# Changing a minibinder for an HTH luxR-type domain-containing protein

The target is an HTH luxR-type domain-containing protein.

Target sequence: MDSQPDVDYRQVFMLAPVGQCISRWRVIVQANARLESIFRYPPGQLNGTSFDALYPNSREGSRTGQRTPPPSLSANGVYACERIMQRLDGELFWCRLIGRSLTPAEPHAIGIWTFEDLSSRIPAPPDLAERERAIALMIAQGKTSKMIAGELNLSPRTVEMYRSRLLAKLAAGTSADLAGLLTGPGAR

Starting binder: MKRFSPADFTPEEIAILENGYQRSLRILSEAAENPGKYSDDELREARFILLISITMLAAAYRR

Structure prediction before any mutation:
């Protein structure tokens, strides 16, 4: 019959292979070892740290995550987002946050969170020719192929060729998770 | 000098990429909550802008 060993849940949390923390009013109460490694904090020093210190605009105050988390429509109230965050040494990295409030009436009063460092999944930037770089910036501005063609004295077909080349270059090193952003869910 | 590239973005170029990132992320998030709000072409473009913005911002900030 016998007894199964008791599970030491503190050790499970501390040694879990995913970065985890418990927060109170957006201040980390307890972080596990993996989370300390992700943010490059010495052991114990993430405890007491505000989430605001983990964002790249700490001197700017509210550039991202305006104290109100982005909506998440998970049926179980799970908040999820991907954003650029900042390690203790100033390095910026792409991070996936998944959190659940334990206090729905006061969403930030008590939360549990996971952090996934996506740095290894974002492709190394490809070398872009000067024309490709200029076109990429115009696309990011929301300019249409017709507008880009007019500004660069190109045909719209030539601009579409550059768009295809850019997509191929940017997608070549993309992890499966990020590649899904390019194909998207079907209609519906 | 093989490392000459994304670290050379001007502050104005960074702002363009950040704006594109935020706008496209908002569109895709709204579409997930309200299917049919955007056309297939609009969603495809938002995904492309998101990919451009993420990749170039990550490169600009990784160094």
């Amino acid at each position: 019959m016998d007894s199964q060993p008791d599970v030491d849940y503190r050790q499970v949390f501390m040694l879990a292979p995913v970065g985890q923390c418990i927060s109170r009013w957006r201040v980390i109460v307890q972080a596990n070892a993996r989370l300390e490694s992700i943010f490059r904090y010495p052991p114990g020093q993430l405890n007491g740290t505000s989430f605001d210190a983990l964002y790249p605009n700490s001197r700017e105050g509210s550039r991202t995550g305006q104290r109100t988390p982005p909506p998440s429509l998970s049926a179980n109230g799970v908040y999820a987002c991907e954003r650029i965050m900042q390690r203790l040494d100033g390095e910026l990295f792409w991070c996936r946050l998944i959190g659940r409030s334990l206090t729905p009436a006061e969403p930030h009063a008590i939360g549990i969170w996971t952090f996934e460092d996506l740095s290894s999944r974002i492709p190394a930037p490809p070398d872009l020719a000067e024309r490709e770089r200029a076109i990429a910036l115009m696309i990011a501005q929301g300019k249409t192929s017709k507008m880009i063609a007019g500004e660069l004295n190109l045909s719209p077909r030539t601009v579409e060729m550059y768009r295809s080349r850019l997509l191929a270059k940017l997608a070549a090193g993309t992890s499966a998770d990020l590649a899904g952003l390019l194909t998207g869910p079907g209609a519906r | 000098m093989k490392r000459f590239s994304p670290a050379d973005f001007t502050p104005e170029e960074i702002a363009i990429l950040e704006n594109g990132y935020q706008r496209s992320l908002r569109i895709l998030s709204e579409a997930a909550e309200n299917p049919g709000k955007y056309s297939d072409d609009e969603l495809r473009e938002a995904r492309f802008i998101l990919l451009i913005s993420i990749t170039m911002l990550a490169a600009a900030y990784r160094r």

All structures and outcomes here are computed predictions, plausible but never measured.

## The binder's two helices

Is a variant with leucine in place of Glu13, histidine in place of Tyr21, tyrosine in place of Pro35 and tryptophan in place of Ala59 predicted to improve on the starting binder, our first reference? On the target, Glu13 pairs with Arg133, Tyr21 touches Trp94 and Ala59 touches Pro125, while Pro35 has no steady partner.

No, it is a step backward. Trp59 gains contacts around target Pro125, but the salt bridge and position 21's contact with Trp94 disappear, which may outweigh that gain.

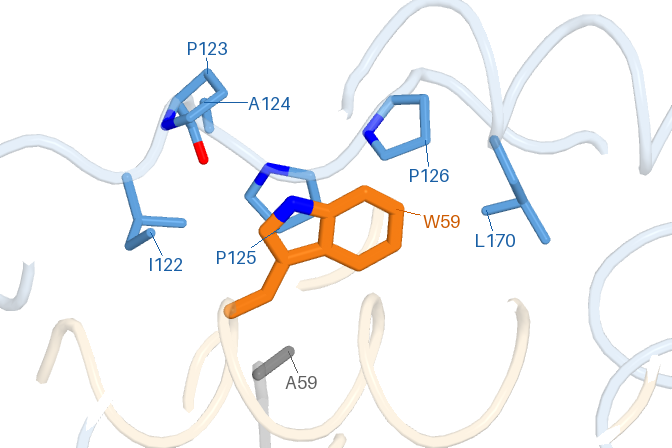
Tryptophan (orange) in place of Ala59 (gray), with target Pro123, Pro125 and Leu170 (blue). Here and below, any dashes link polar atoms that lie close in one sampled model; some don't hold up in repeat predictions, and the text doesn't count them.

True or false: arginine in place of both Ala32, which has no steady contact, and Ile54, which rests against target Trp94, would favor binding?

False; predicted binding is about the same, and the reference stays. The binder shifts, with Arg54 meeting target Leu178 and Arg32 meeting target Pro185. Repulsion between Arg32 and target Arg188 may offset any benefit.

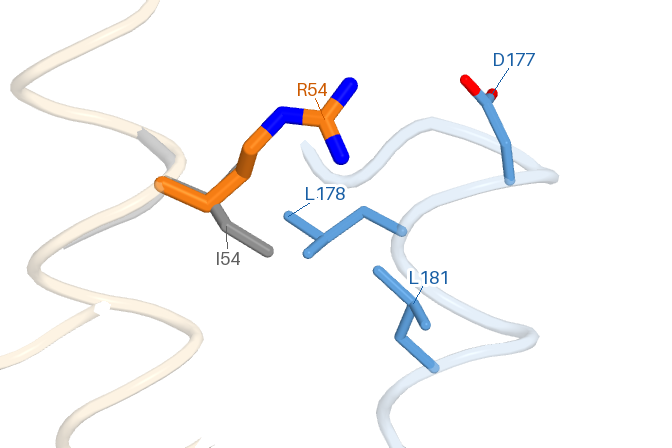
Arginine in place of Ile54 near target Leu178, with the old binder overlaid on the new pose.

Gain, loss or no change from histidine in place of Phe9 and lysine in place of Ile49? Phe9 lies against target Arg133, and Ile49 against target Ile139 and Ala140.

A predicted loss. His9 only grazes Arg133, and Lys49 keeps Ile139 but loses Ala140. Both sites probably prefer hydrophobic side chains.

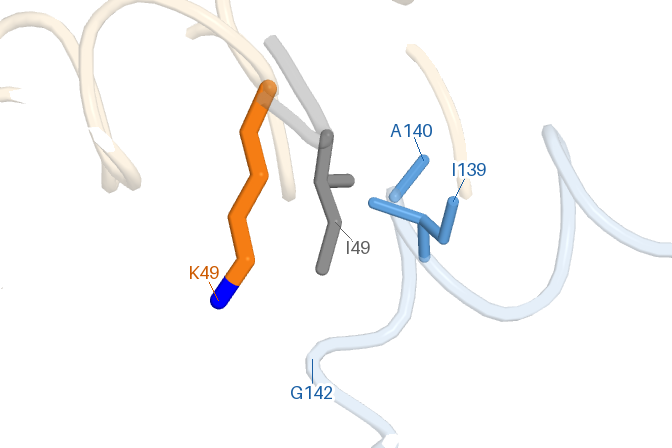
Lysine in place of Ile49, with target Ile139, Ala140 and Gly142.

Is it worth putting aspartate in place of Glu13, the partner of target Arg133 and Leu137, and proline in place of Arg47, which touches target Gly184?

Probably not; binding is predicted to fall. Asp13 keeps its partners, while Pro47 just brushes target Leu182. Proline lacks the backbone hydrogen that stabilizes a helix, so it may distort the second helix.

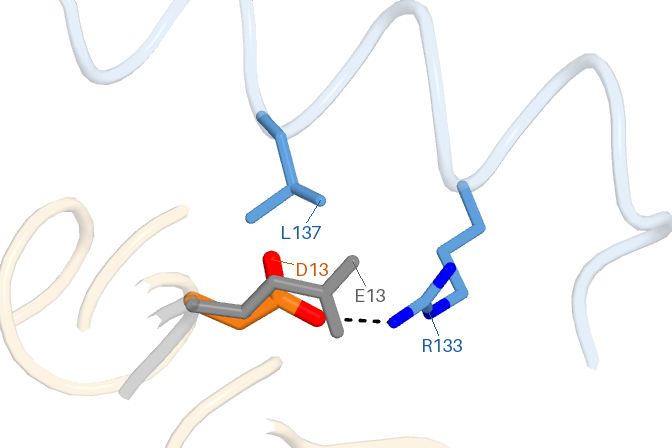
Aspartate in place of Glu13 near target Arg133 and Leu137, with the old binder overlaid on the new pose.

Do arginine in place of Glu45 and valine in place of Ile49 reduce predicted affinity? Glu45 forms a salt bridge with target Arg163, and Ile49 touches target Ile139 and Ala140.

Yes, modelled affinity decreases. Val49 retains those neighbors, but Arg45 finds no steady partner. Reversing the charge beside Arg163 is the likelier cause, though this variant does not isolate it.

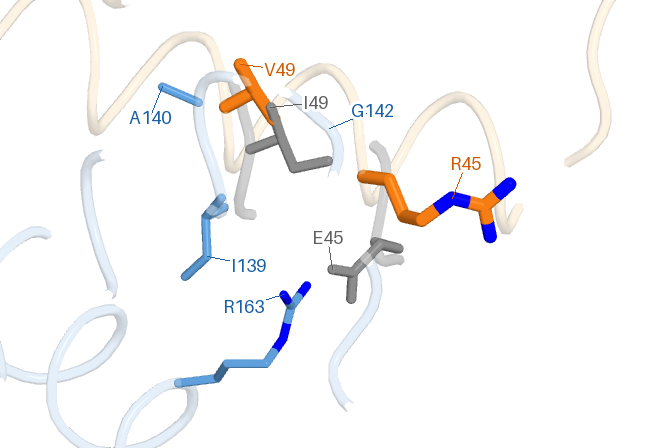
Valine in place of Ile49 and arginine in place of Glu45, with target Ile139, Ala140 and Arg163.

## Around target Ala140 and Trp94

Is a variant with alanine in place of both Gly20 and Ser53, phenylalanine in place of Tyr21 and arginine in place of Tyr61 predicted to beat the reference? Gly20 and Ser53 skim target Ala140, while Tyr21 touches target Trp94 and Tyr61 target Leu92.

Yes, an improvement, and it becomes the reference. In a shifted pose, Ala20 sits against Ala140, Phe21 meets target Glu82 as well as Trp94, Ala53 makes a backbone hydrogen bond to Trp94, and Arg61 grazes target Glu91. Binder Ile14 and Glu18 also gain contacts. The alanines may steady the helices, but no single change can take the credit.

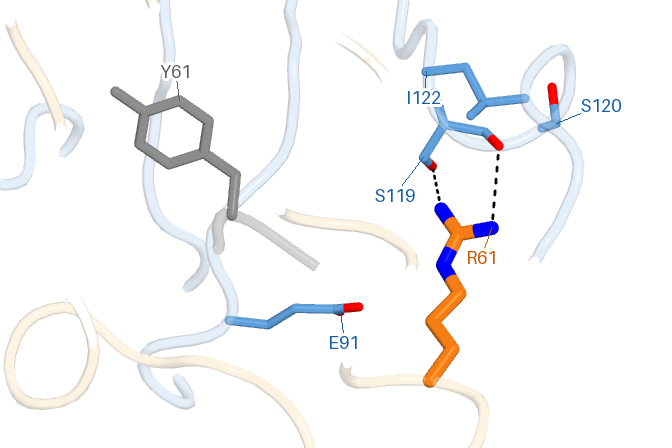
Arginine in place of Tyr61 near target Glu91 and Ile122, with the old binder overlaid on the new pose.

True or false: aspartate in place of Glu13, methionine in place of both Ile52 and Arg62, and tyrosine in place of Arg63 would favor binding? Glu13 pairs with target Arg133, Ile52 touches target Ala136 and Ile139, and neither binder arginine has a steady contact.

False; predicted binding is far worse. Met52 adds target Ala140 and Leu170, Met62 reaches target Pro125, and Tyr63 stays free. However, the shorter Asp13 loses the salt bridge this time, and binder Glu18 loses contacts with target Arg83 and Ile84. The extra packing may come at the expense of the overall fit.

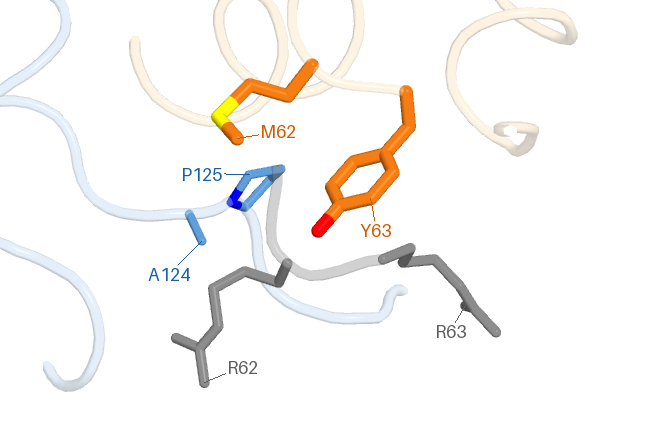
Methionine in place of Arg62 and tyrosine in place of Arg63, with target Ala124 and Pro125 and the old binder overlaid on the new pose.

Gain, loss or no change from alanine in place of Ile16, which touches target Ala140 and Gln141, and leucine in place of Ile49, which touches target Ile139?

A large predicted loss. Leu49 still meets Ile139, but Ala16 no longer reaches Ala140, and the binder shifts. Isoleucine's bulk at position 16 probably helps seat the first helix, although leucine's different branching may also matter.

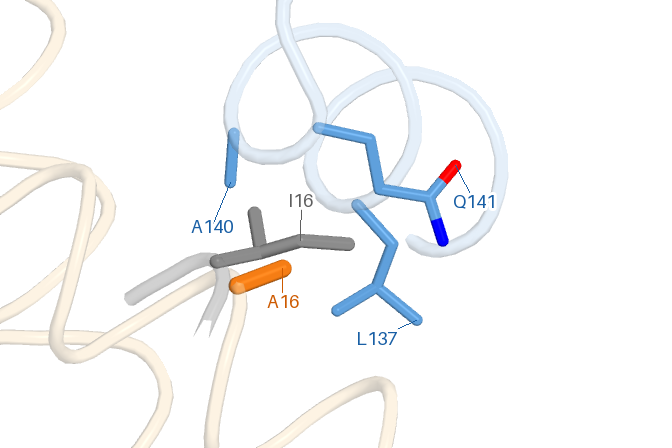
Alanine in place of Ile16, with target Leu137, Ala140 and Gln141.

## Around target Glu82 and Arg83

Is it worth putting lysine in place of Arg3, which has no steady contact, and arginine in place of Leu25, which touches target Leu182?

Probably, yes. A gain in binding is predicted, and both changes enter the reference. Lys3 stays free, while Arg25 forms a salt bridge with target Glu82, and binder Ala59 gains a backbone-to-backbone hydrogen bond with target Leu92. The new charge pair is a plausible explanation, though Arg25 is not tested alone.

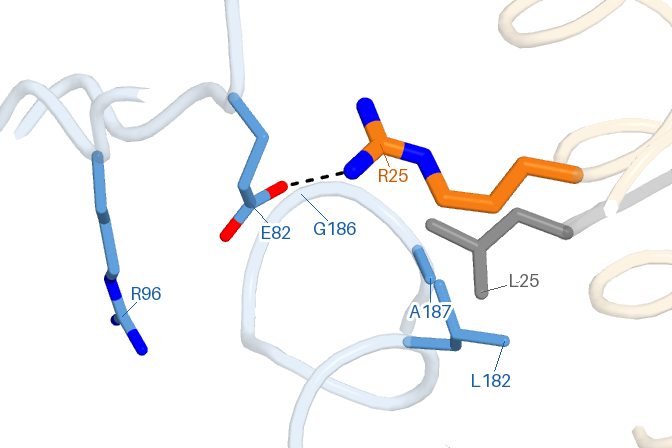
Arginine in place of Leu25, with target Glu82, Arg96 and Leu182.

Does glutamine in place of both Phe9 and Glu18 reduce predicted affinity? Phe9 lies against target Arg133, while Glu18 pairs with target Arg83 and hydrogen-bonds to the backbone of target Ile84.

Yes, computed affinity drops. Gln9 hardly reaches Arg133, and Gln18 only skims target Pro56 and Asn57. A neutral amide seems a poor substitute for the ring, the negative charge, or both.

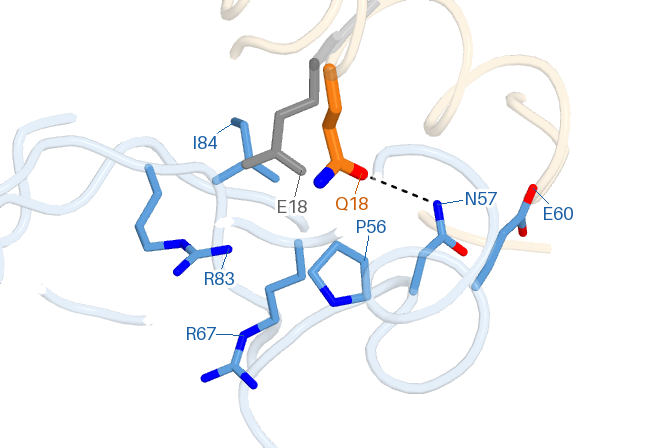
Glutamine in place of Glu18, with target Pro56, Asn57, Arg83 and Ile84.

Is aspartate in place of both Asn19 and Glu33, neither of which steadily touches the target, predicted to improve on the reference?

No, it is roughly equal and is not kept. Asp33 stays free, and Asp19 forms a salt bridge with the target's Arg63. The contacts do not explain why this brings no gain.

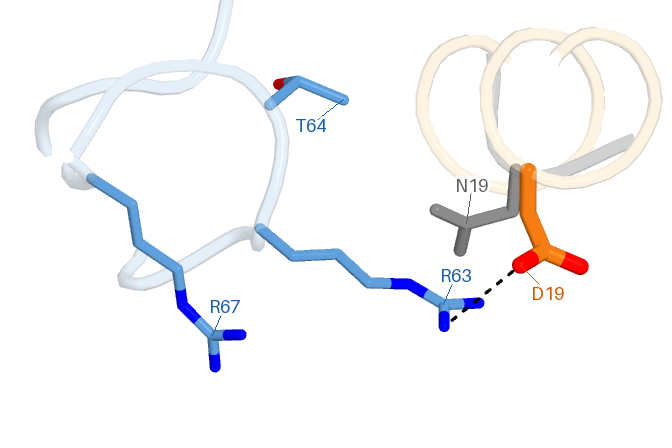
Aspartate in place of Asn19, with target Arg63, Thr64 and Arg67.

True or false: threonine in place of Pro11, serine in place of Ile16, tryptophan in place of Phe48 and lysine in place of Ile54 would favor binding? On the target, Pro11 bonds to Asn57, Ile16 touches Ala140 and Gln141, Phe48 nestles among Ile139, Arg163, Leu166 and Leu167, and Ile54 meets Trp94, Ile122 and Leu178.

False; binding is predicted to fall sharply. Thr11 still touches Asn57 and Lys54 adds a salt bridge with target Glu82, but Ser16 merely brushes Gln141, and Trp48 contacts only target Leu167 and Leu182. Serine is probably too small for its site, and tryptophan may be too large.

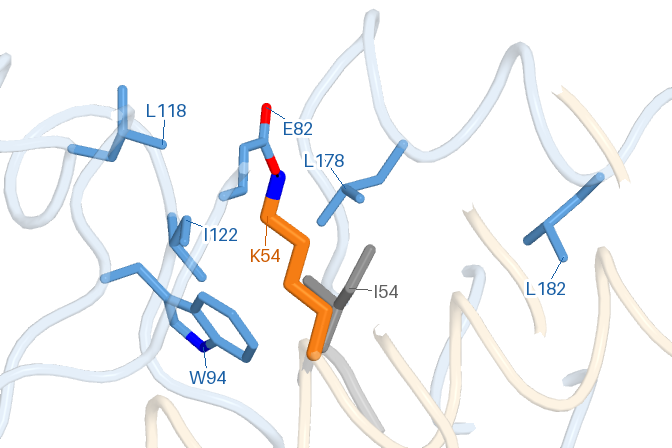
Lysine in place of Ile54, with target Glu82, Trp94, Ile122 and Leu178.

## The target strands carrying Glu82 and Leu92

Gain, loss or no change from methionine in place of Phe21 and serine in place of Arg25? Phe21 touches target Glu82 and Trp94, and Arg25 pairs with Glu82.

A predicted loss. The binder shifts, bringing both new residues to target Ile84 and Met21 to target Leu92 as well. These contacts apparently cannot replace the aromatic packing and the salt bridge.

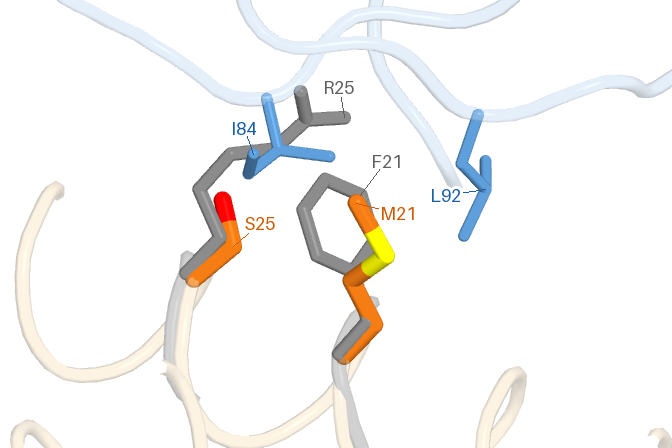
Serine in place of Arg25 and methionine in place of Phe21 near target Ile84 and Leu92, with the old binder overlaid on the new pose.

Is it worth putting arginine in place of Phe4, aspartate in place of Gln22, asparagine in place of Arg25 and phenylalanine in place of Ala60? Phe4 has no steady contact, Gln22 and Arg25 engage target Glu82, and Ala60 pairs backbones with target Leu92.

Probably not; predicted binding falls steeply. Arg4 comes close to the like charge of target Arg133, Asp22 grazes target Thr64 and Thr68, and Asn25 scarcely reaches Glu82. Phe60 touches Leu92 without the hydrogen bond. Repulsion and lost polar contacts likely add up.

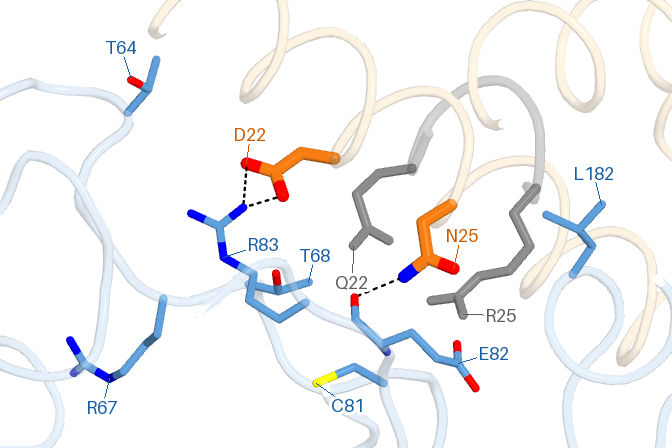
Asparagine in place of Arg25 and aspartate in place of Gln22, with target Thr64, Thr68 and Glu82.

Does tyrosine in place of both Phe21 and Arg61 reduce predicted affinity? Phe21 touches target Glu82 and Trp94, while Arg61 touches target Gly90 and bonds to the backbone of target Asp89.

Yes, modelled affinity decreases greatly. Tyr61 meets target Leu92, but Tyr21 has no steady contact, and binder Pro11 and Ile14 lose contacts as the pose shifts. Both tyrosines touch the target in the starting binder, so they may be a poor match for this particular pose; their separate effects are unknown.

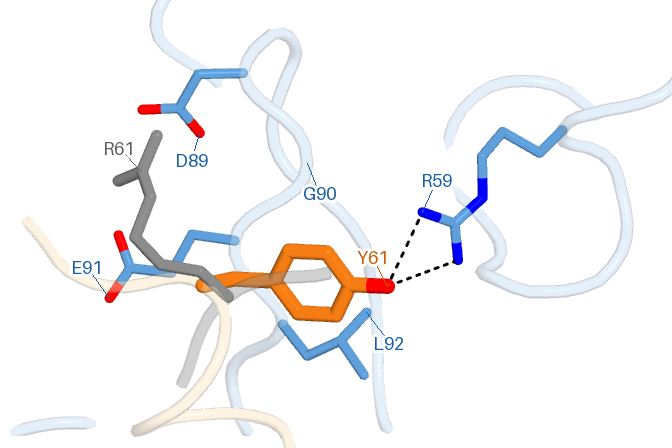
Tyrosine in place of Arg61, with target Asp89, Gly90 and Leu92.

## The whole interface

The best design carries Lys3, Ala20, Phe21, Arg25, Ala53 and Arg61. It is predicted to be far better than the start, and its interface is modelled with confidence.

Final binder: MKKFSPADFTPEEIAILENAFQRSRRILSEAAENPGKYSDDELREARFILLIAITMLAAARRR

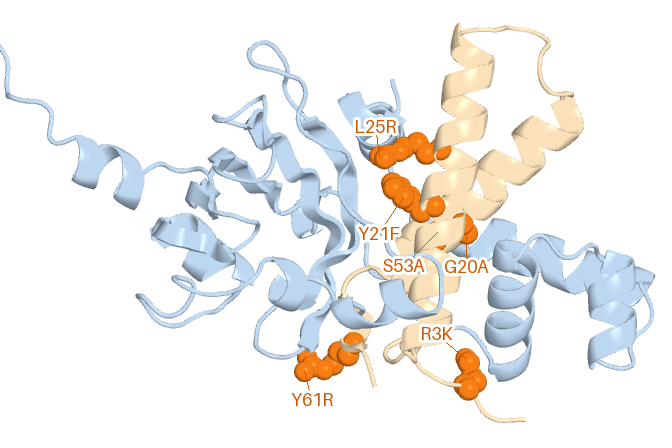
The final complex, with the target pale blue, the binder pale orange and side chains that differ from the start as orange spheres.

What does this target want from a binder? The predictions favor a close-fitting hydrophobic face: binder Ile16 and Ala20 against target Ala140, and binder Phe48, Ile49 and Ile52 around target Ile139. Phenylalanine suits binder positions 9 and 21, beside target Arg133 and Trp94.

They also favor matched charges, with glutamates at binder positions 13, 18 and 45 facing target Arg133, Arg83 and Arg163, and arginine at 25 facing target Glu82. Binder Ala59 and Ala60 pair backbones with target Leu92, while binder Arg61 reaches the backbone of target Asp89.

Because changes come in groups, advice on single positions is inferred. The predictions argue against shrinking Ile16, enlarging Phe48, putting proline in the second helix, restoring both tyrosines, or removing the matched charges. Added contacts alone are no promise of better predicted binding, especially when existing ones are lost.